The starting design is a computed 94-residue minibinder, posed against a BON domain-containing protein from bacteria; the target sequence shown may be a single domain of it.

Target sequence: MSQASARDHDRPRWYEIRVQGHLDPRWAPWFDGLSLTRDSDGTTTIHGLVPDQAALHGVLQRVRDVGLPLLAVARVEPDPPDGPTTDPR

Starting design sequence: SEEVRWQISELAANLVAEVAEGDLSEKEMKKLLRKFLKEARKMGLSPLEFVRQAKRLARPFLRHMKGRISSKTRKRVEGFISILEEVEKELEAQ

Structure prediction before any mutation:
């Protein structure tokens, strides 16, 4: 009962979730502390580390509850460490 | 009209945030709602759909923010839902 499949226990991943419209940063706790960035194009990006698929679906449900159109959901590869310090010369 | 729909949601989210963050009396909440209704009308948005969306957002706000807001804030938002219900009935009667 406690185990659906090994794949359902993915590691935490970084997500960017874009919605139409502006959301006041005061809404961050509604999204379990994910960061909200208001973009100049009239959209809001909700982003940060999401522990598992269930948490991701919870965030998407909260977007649905706010009623703003969902524009994109993307899993973002972690930024690489600052690039090699070697000079390409 | 789909773009009008999300504008209603954006306005409703702003209203709920103001109520949740403000130290507002019942009279002040009614005045705030009237201001937002006037704004909705100026934008060509349905006042009834706006009030319904604000109500639809405020209820799950209370459920999901349990433990993250004070009891004072919770009671204020509960009172605001009652105000929204009264205004909804008035608008439906028009």
């Amino acid at each position: 009962m406690s185990q659906a499949s090994a794949r359902d226990h993915d590691r935490p991943r970084w997500y960017e979730i874009r919605v139409q419209g502006h959301l006041d940063p005061r809404w961050a706790p509604w999204f379990d502390g994910l960061s909200l960035t208001r973009d100049s194009d009239g959209t809001t990006t909700i982003h940060g580390l999401v522990p598992d698929q269930a948490a991701l679906h919870g965030v998407l449900q909260r977007v649905r509850d706010v009623g703003l159109p969902l524009l994109a959901v993307a899993r973002v590869e972690p930024d690489p460490p600052d690039g090699p310090t070697t000079d390409p010369r | 009209s789909e773009e009008v729909r999300w504008q209603i949601s954006e306005l409703a989210a702003n209203l709920v945030a103001e109520v949740a963050e403000g130290d507002l009396s019942e009279k002040e909440m009614k005045k705030l709602l009237r201001k937002f209704l006037k704004e909705a009308r100026k934008m060509g948005l349905s006042p009834l759909e706006f009030v319904r969306q604000a109500k639809r957002l405020a209820r799950p706000f209370l459920r999901h923010m349990k433990g993250r807001i004070s009891s004072k804030t919770r009671k204020r938002v509960e009172g605001f839902i009652s105000i929204l219900e009264e205004v909804e009935k008035e608008l439906e009667a028009q």

The binder lays two of its helices, the first and the third, across a patch built around two target tryptophans, Trp27 and Trp30. On the third helix, binder Leu57 packs against Trp27, Trp30 and Val66 of the target, Phe61 against both tryptophans, Pro60 against Trp30, and Met65 against Pro29 and Trp30. On the first helix, Ala13 and Val16 rest on Trp27, while Trp6 covers Gln20, Gly21, Leu68 and Pro69. Polar contacts frame this greasy centre: the side chains of Ser9, Glu10 and Gln53 hydrogen-bond to the target backbone at Gly67, His22 and Val66, and Arg68 reaches the backbone of Pro29 and forms a salt bridge with Asp32. Structures and binding effects alike are computed estimates, and only experiments could confirm them. Each design below is compared with the reference, meaning the best-ranked design so far.

The first design carries Ala13Asp and Leu57Glu. In the reference, Ala13 packs on target Trp27, and Leu57 fills the space between Trp27, Trp30 and Val66. The pair is predicted to impair binding severely, and the reference stands. The model no longer places the complex with confidence, so there are no new contacts to read. A likely reason is that two negative charges are poorly suited to a surface made largely of tryptophan.

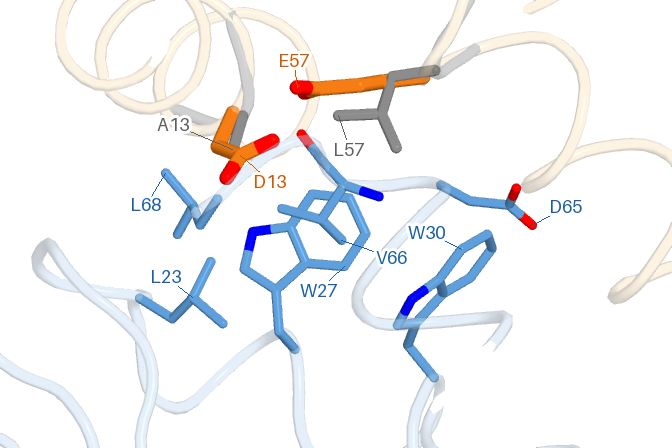
Close-up of Leu57Glu and Ala13Asp laid onto the earlier design's pose, with old side chains gray, new ones orange and target residues, including Trp27, Trp30 and Val66, blue. Each close-up shows one of several predicted models, with close polar atoms joined by dashes; only those that persist from model to model count as bonds in the text.

Next come Glu10Gln and Gln53Ile, again on the starting design. Glu10 hydrogen-bonds to the backbone of target His22, and Gln53 to the backbone of Val66. This design ranks worse in the predictions, and the reference is unchanged. Gln10 keeps its hydrogen bond, but Ile53 makes no lasting contact with the target, and Leu57 loses its packing on Trp30. The likeliest cost is the bond at position 53, since isoleucine has no polar group in its side chain to replace it.

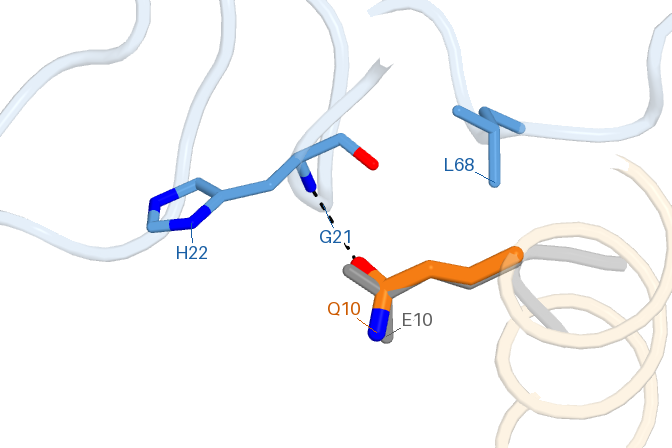
Close-up of Glu10Gln beside target residues Gly21, His22 and Leu68.

Another design combines Ala13Met with Glu18Tyr. Ala13 sits against target Trp27, while Glu18 only grazes Arg26. Predicted affinity decreases, and neither mutation is kept. The pose is too uncertain to show what the new side chains do. Both are much bulkier than the ones they replace, so crowding against the target is a reasonable suspicion, though the pair cannot be separated.

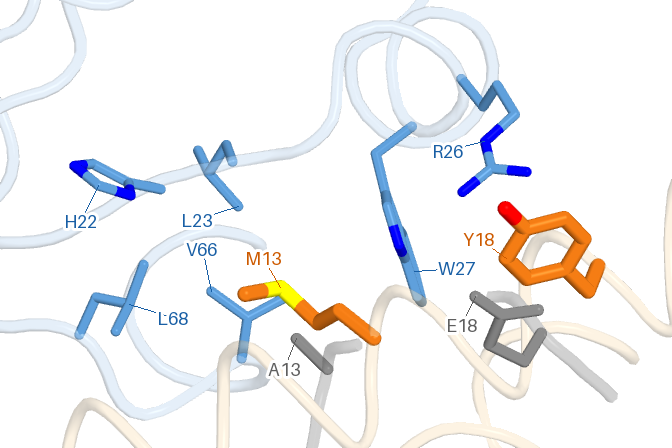
Close-up of Ala13Met and Glu18Tyr, with target residues including Arg26 and Trp27.

Glu10Asp and Ala17Ser are both conservative mutations. Glu10 holds the backbone of target His22, and Ala17 lies at the margin of Arg26 and Trp27 with little contact. The design scores below the reference in the predictions and is set aside. On paper its contacts look no poorer: Asp10 retains the bond to His22 and adds packing on Gly21, and Ser17 now packs on Trp27. The contacts therefore do not explain the result.

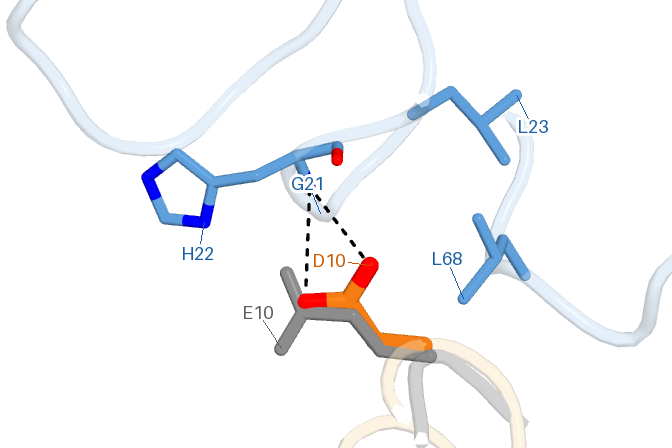
Close-up of Glu10Asp, with target residues Gly21, His22, Leu23 and Leu68.

Trp6Arg and Met65Asn alter opposite ends of the contact surface. Trp6 packs on Gln20, Gly21, Leu68 and Pro69 of the target; Met65 packs on Pro29 and Trp30. Computed binding goes down, so the reference keeps both original residues. Arg6 still covers Gln20 and Pro69, while Asn65 has only slight contact with Pro29 and Trp30. Both sites lose packing, and this design alone cannot say which loss matters more.

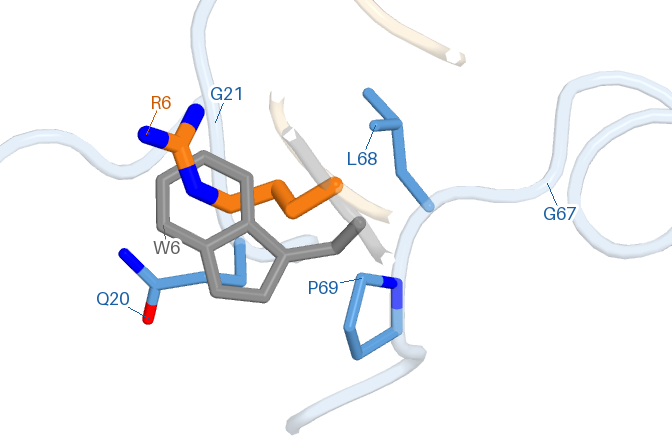
Close-up of Trp6Arg over target residues Gln20, Gly21, Gly67, Leu68 and Pro69.

With Leu57Asn and Met65Ala, two neighbouring nonpolar side chains on the third helix are cut back. Leu57 contacts Trp27, Trp30 and Val66, and Met65 contacts Pro29 and Trp30. The combination is predicted to impair binding and is not carried forward. Asn57 keeps only Trp27, and Ala65 scarcely meets Pro29. New contacts with target Asp24, a hydrogen bond from Asn14 and packing from Ala17, apparently do not make up for the lost nonpolar packing.

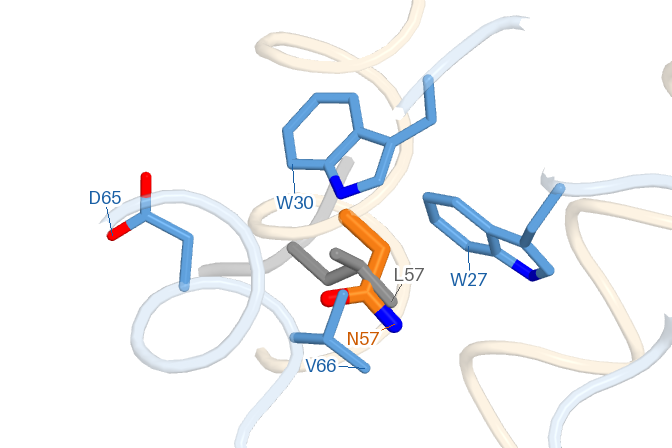
Close-up of Leu57Asn among target residues Trp27, Trp30, Asp65 and Val66.

The design with Glu10His and Leu57Arg changes one polar anchor and one buried contact. Glu10 bonds to the backbone of His22, and Leu57 packs on Trp27, Trp30 and Val66. It ranks far worse by prediction, leaving the reference as it was. No reliable arrangement of the complex emerges, so the individual effects stay hidden. Placing a charged arginine where leucine meets nonpolar surface is a plausible contributor.

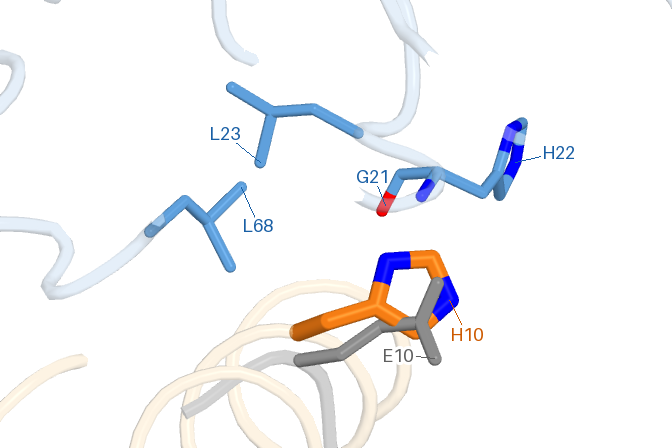
Close-up of Glu10His near target residues Gly21, His22, Leu23 and Leu68.

Leu57Trp and Phe61Pro both fall on the third helix, at residues that touch the two target tryptophans. Leu57 also reaches Val66. Together they bring a large drop in predicted affinity, and the reference does not move. The binding pose is again unreliable. Proline commonly disrupts a helix and removes the aromatic ring at position 61, while tryptophan is far larger than leucine; either change could be responsible.

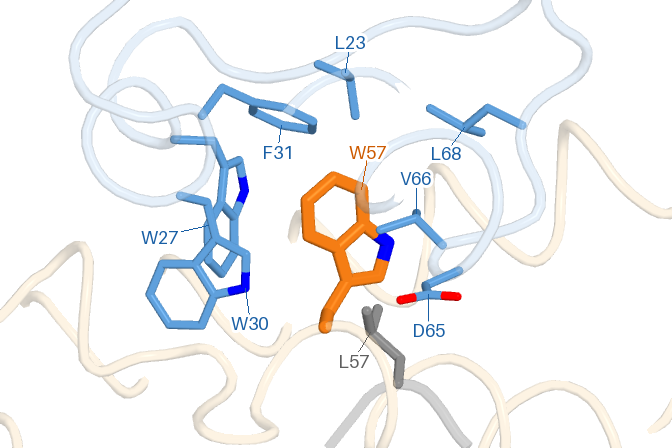
Close-up of Leu57Trp, with target residues including Trp27, Trp30 and Val66.

Phe61Tyr and His64Asp change the same helix. Phe61 packs on Trp27 and Trp30, and His64 packs on Trp30 and Arg62 while hydrogen-bonding to Arg62. Predicted affinity increases, and both mutations enter the reference. Tyr61 keeps both tryptophan contacts, and Asp64 forms a salt bridge with target Arg62, which may be part of the gain. There are costs too: Asp64 lies near the like charge of target Asp65, Arg68 comes close to Arg62, and Leu57 loses its packing on Trp30.

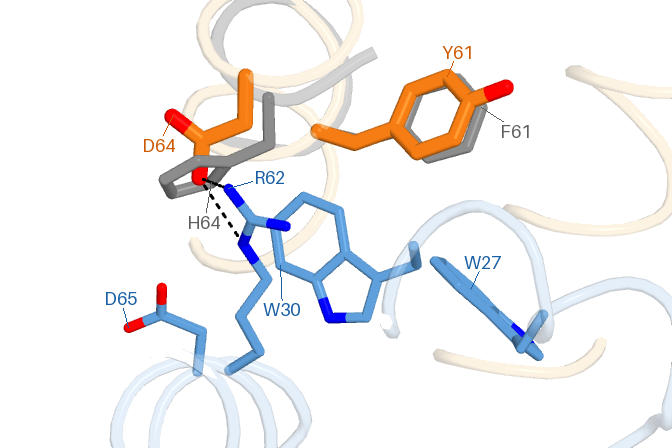
Close-up of His64Asp and Phe61Tyr, with target residues Trp27, Trp30, Arg62 and Asp65.

Built on that reference, the next design brings back Trp6Arg, now alongside Pro60Ala. Trp6 packs on Gln20, Gly21, Leu68 and Pro69, and Pro60 on Trp30 and Asp65. This design scores above its predecessor in the predictions, and both mutations are carried forward. Arg6 keeps Gln20 and Pro69, Ala60 keeps both of proline's contacts, and binder Arg63 gains a salt bridge with target Asp65. That added charge pairing may help, but the two mutations cannot be credited separately.

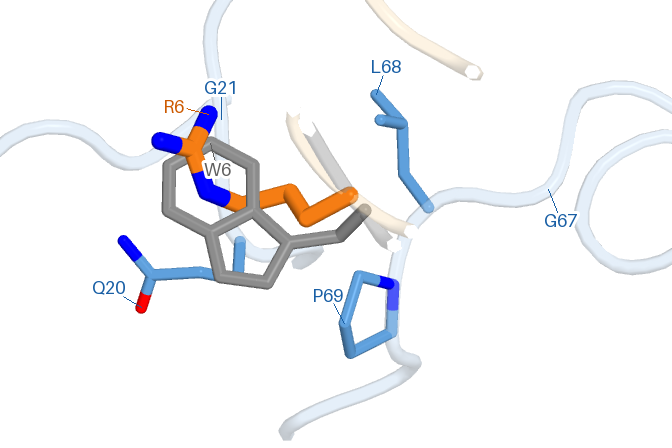
Close-up of Trp6Arg, with target residues Gln20, Gly21, Gly67, Leu68 and Pro69.

Ala13Ser and Asp64His follow, the second restoring the original residue at position 64. Ala13 packs on target Trp27 and hydrogen-bonds to it through its own backbone; Asp64 packs on Trp30 and pairs with Arg62, but sits close to Asp65. The design is predicted to improve binding and becomes the reference. Ser13 preserves both contacts of alanine. His64 packs on Trp30 and Arg62 and hydrogen-bonds to Asp65, so relief of the repulsion between two acids is a likely factor.

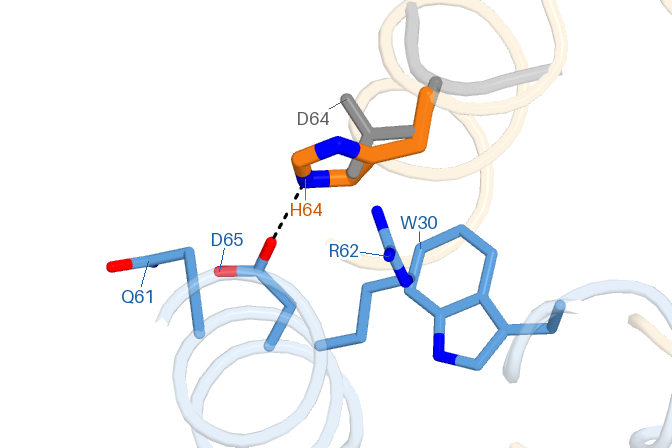
Close-up of Asp64His, with target residues Trp30, Gln61, Arg62 and Asp65.

Arg6Phe and Glu10Tyr place two aromatic residues on the first helix. Arg6 packs on Gln20 and Pro69; Glu10 packs on His22 and hydrogen-bonds to its backbone. Computed binding goes down, and the reference retains Arg6 and Glu10. Yet contacts increase locally: Phe6 adds Gly21 and Leu68, and Tyr10 keeps the His22 bond while adding Leu68. Elsewhere, Arg68 loses its hydrogen bond to the backbone of Pro29, which may offset the extra packing.

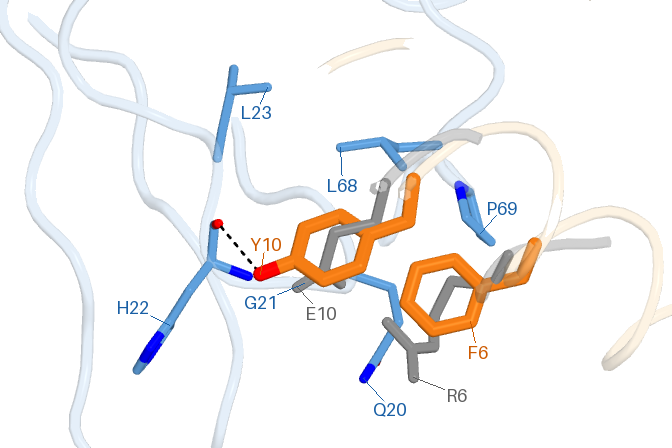
Close-up of Arg6Phe and Glu10Tyr, with target residues including Gln20, His22, Leu68 and Pro69.

Ser9Asn and Glu18Asn test two polar positions. Ser9 packs on Gly67 and hydrogen-bonds to its backbone, and Glu18 now forms a salt bridge with target Arg26. The pair ranks worse in the predictions and is dropped. Asn9 reproduces both serine contacts, and His64 gains a hydrogen bond to Arg62, but Asn18 has only a hydrogen bond to Arg26. The lost charge pairing at position 18 is the clearest candidate for the decline.

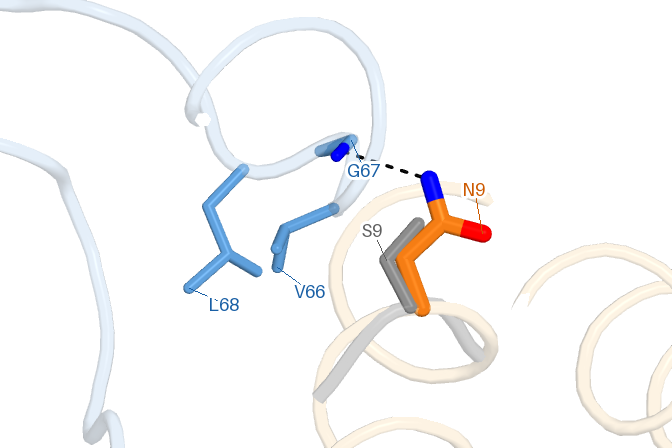
Close-up of Ser9Asn, with target residues Val66, Gly67 and Leu68.

Val16Leu and Arg63Gln are subtler. Val16 packs on Trp27, and Arg63 has only marginal contact with Asp65. Predicted binding is essentially level with the reference, which stays in place. Leu16 still packs on Trp27, as expected of a similar nonpolar side chain, while Gln63 finds no steady partner. Around them, Ala17 exchanges Trp27 for Asp24, and Gln53 loses its bond to the backbone of Val66.

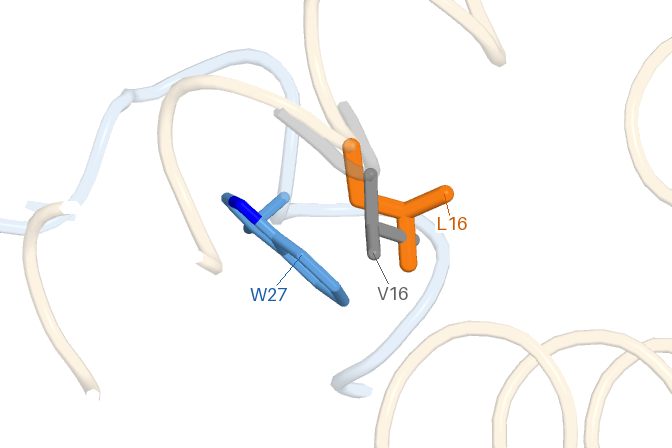
Close-up of Val16Leu against target residue Trp27.

Glu21Asp and Leu57Met keep the general character of each side chain. Glu21 packs on Arg26; Leu57 packs on Trp27, Trp30 and Val66. Even so, predicted affinity decreases sharply, and neither mutation is adopted. Asp21 still packs on Arg26 and gains a salt bridge with it. Met57 keeps Trp27 and Val66 but misses Trp30, and Arg68 moves close to the like charge of Arg62. The lost tryptophan contact may contribute, although it hardly seems enough to explain so large a fall.

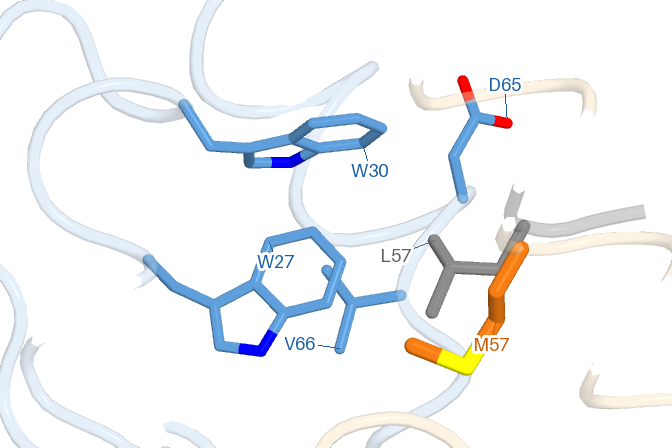
Close-up of Leu57Met, with target residues Trp27, Trp30, Asp65 and Val66.

Arg6Tyr is paired with Gln53Thr. Arg6 packs on Gln20 and Pro69, and Gln53 hydrogen-bonds to the backbone of Val66. By prediction the design ranks far below the reference, which is retained. Tyr6 adds packing on Gly21 and a hydrogen bond to Gln20, but Thr53 makes no steady contact, and Arg68 again loses its bond to Pro29. Ala17 packs on Asp24 instead. Threonine's shorter side chain may simply fail to reach Val66.

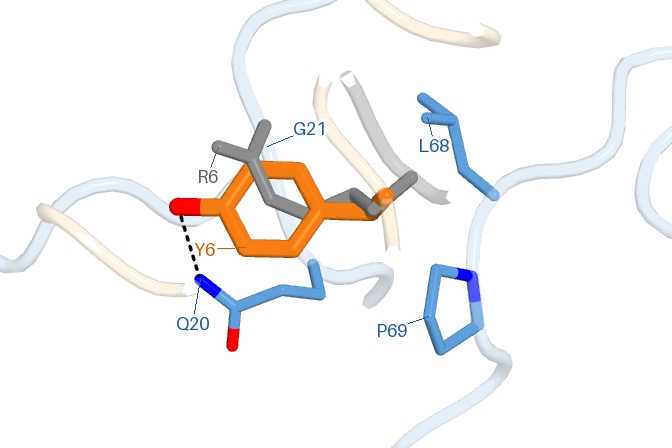
Close-up of Arg6Tyr, with target residues Gln20, Gly21, Leu68 and Pro69.

Glu10Lys and Glu18Tyr remove two acids from the first helix. Glu10 packs on His22 and bonds to its backbone, and Glu18 forms a salt bridge with Arg26. Together they are predicted to impair binding badly, so both glutamates remain. The model gives no trustworthy pose for the new side chains. Losing the negative charge opposite Arg26 is one probable cost, with the share due to Lys10 unresolved.

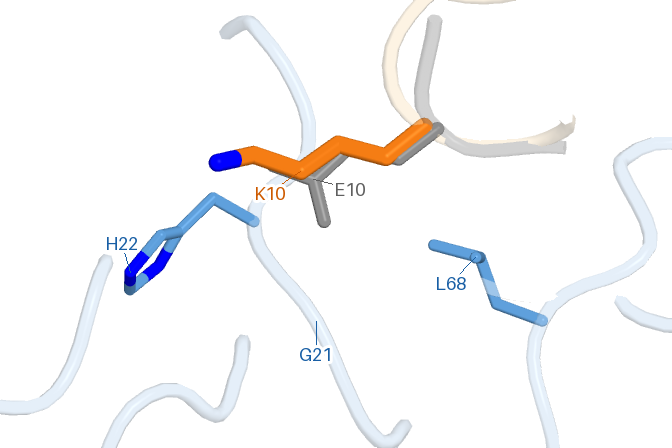
Close-up of Glu10Lys, with target residues Gly21, His22 and Leu68.

Leu57Tyr and Ala60Gly return to the third helix. Leu57 packs on Trp27, Trp30 and Val66, and Ala60 packs on Asp65. The computed result is a steep loss of affinity, and the reference is unaltered. The placement of the complex is uncertain, so no new contacts can be named. Tyrosine is larger and more polar than leucine, and glycine tends to loosen a helix; either could contribute.

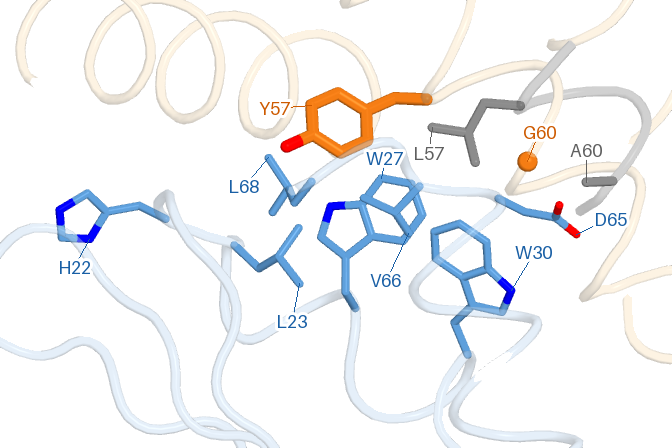
Close-up of Leu57Tyr and Ala60Gly, with target residues including Trp27, Trp30, Asp65 and Val66.

Glu10Lys appears again, this time with Tyr61Ser. Glu10 contacts His22 through packing and a backbone hydrogen bond, while Tyr61 packs on Trp27 and Trp30. Predicted binding falls far below the reference, which is kept. Once more the complex has no dependable pose. Serine lacks the aromatic ring that covers both tryptophans, a likely part of the loss, but Lys10 may share in it.

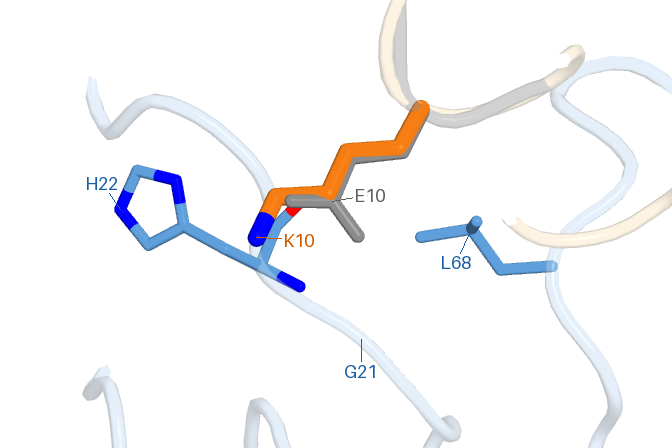
Close-up of Glu10Lys laid onto the earlier design's pose, with target residues Gly21, His22 and Leu68.

The best-ranked design is therefore the one reached with Ala13Ser and Asp64His. Relative to the start it carries Trp6Arg, Ala13Ser, Pro60Ala and Phe61Tyr, with histidine back at position 64, and its predicted binding is far better.

Final design sequence: SEEVRRQISELASNLVAEVAEGDLSEKEMKKLLRKFLKEARKMGLSPLEFVRQAKRLARAYLRHMKGRISSKTRKRVEGFISILEEVEKELEAQ

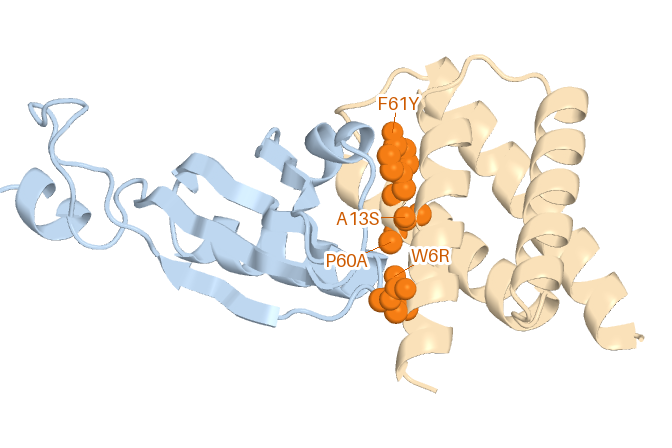
The whole final complex, with the target pale blue, the binder pale orange and the side chains that differ from the start shown as orange spheres.

Taken together, the predictions favor a binder that covers target Trp27 and Trp30 with well-fitted nonpolar and aromatic side chains and surrounds them with specific polar contacts. Position 57 calls for leucine: acidic, basic, amide, larger aromatic and methionine replacements all occur in designs that rank worse, though always beside a second mutation. Position 61 appears to need an aromatic ring, as phenylalanine and tyrosine both hold the tryptophans, whereas proline and serine appear only in much weaker designs. Methionine is the safer choice at position 65, and a small residue at position 13, where serine is accepted but aspartate and methionine accompany losses. Valine and leucine look interchangeable at position 16.

Around that centre, the predictions favor glutamate at position 10 facing His22, glutamate at 18 facing Arg26, and glutamine at 53 reaching the backbone of Val66. Position 10 is the least understood, because several replacements keep the bond to His22 and still rank worse, each in company. Arginine serves at position 6, where phenylalanine and tyrosine gain contacts without a predicted benefit. Alanine suits position 60, and histidine position 64, where aspartate also appears in an improved design despite its closeness to Asp65. Arg68, never varied, links Pro29 and Asp32 and seems worth keeping. What to avoid is charge or excess bulk against the tryptophans, helix-breaking residues in the third helix, and the loss of acids that face Arg26. Because every design changes two positions at once, these remain preferences to test one mutation at a time.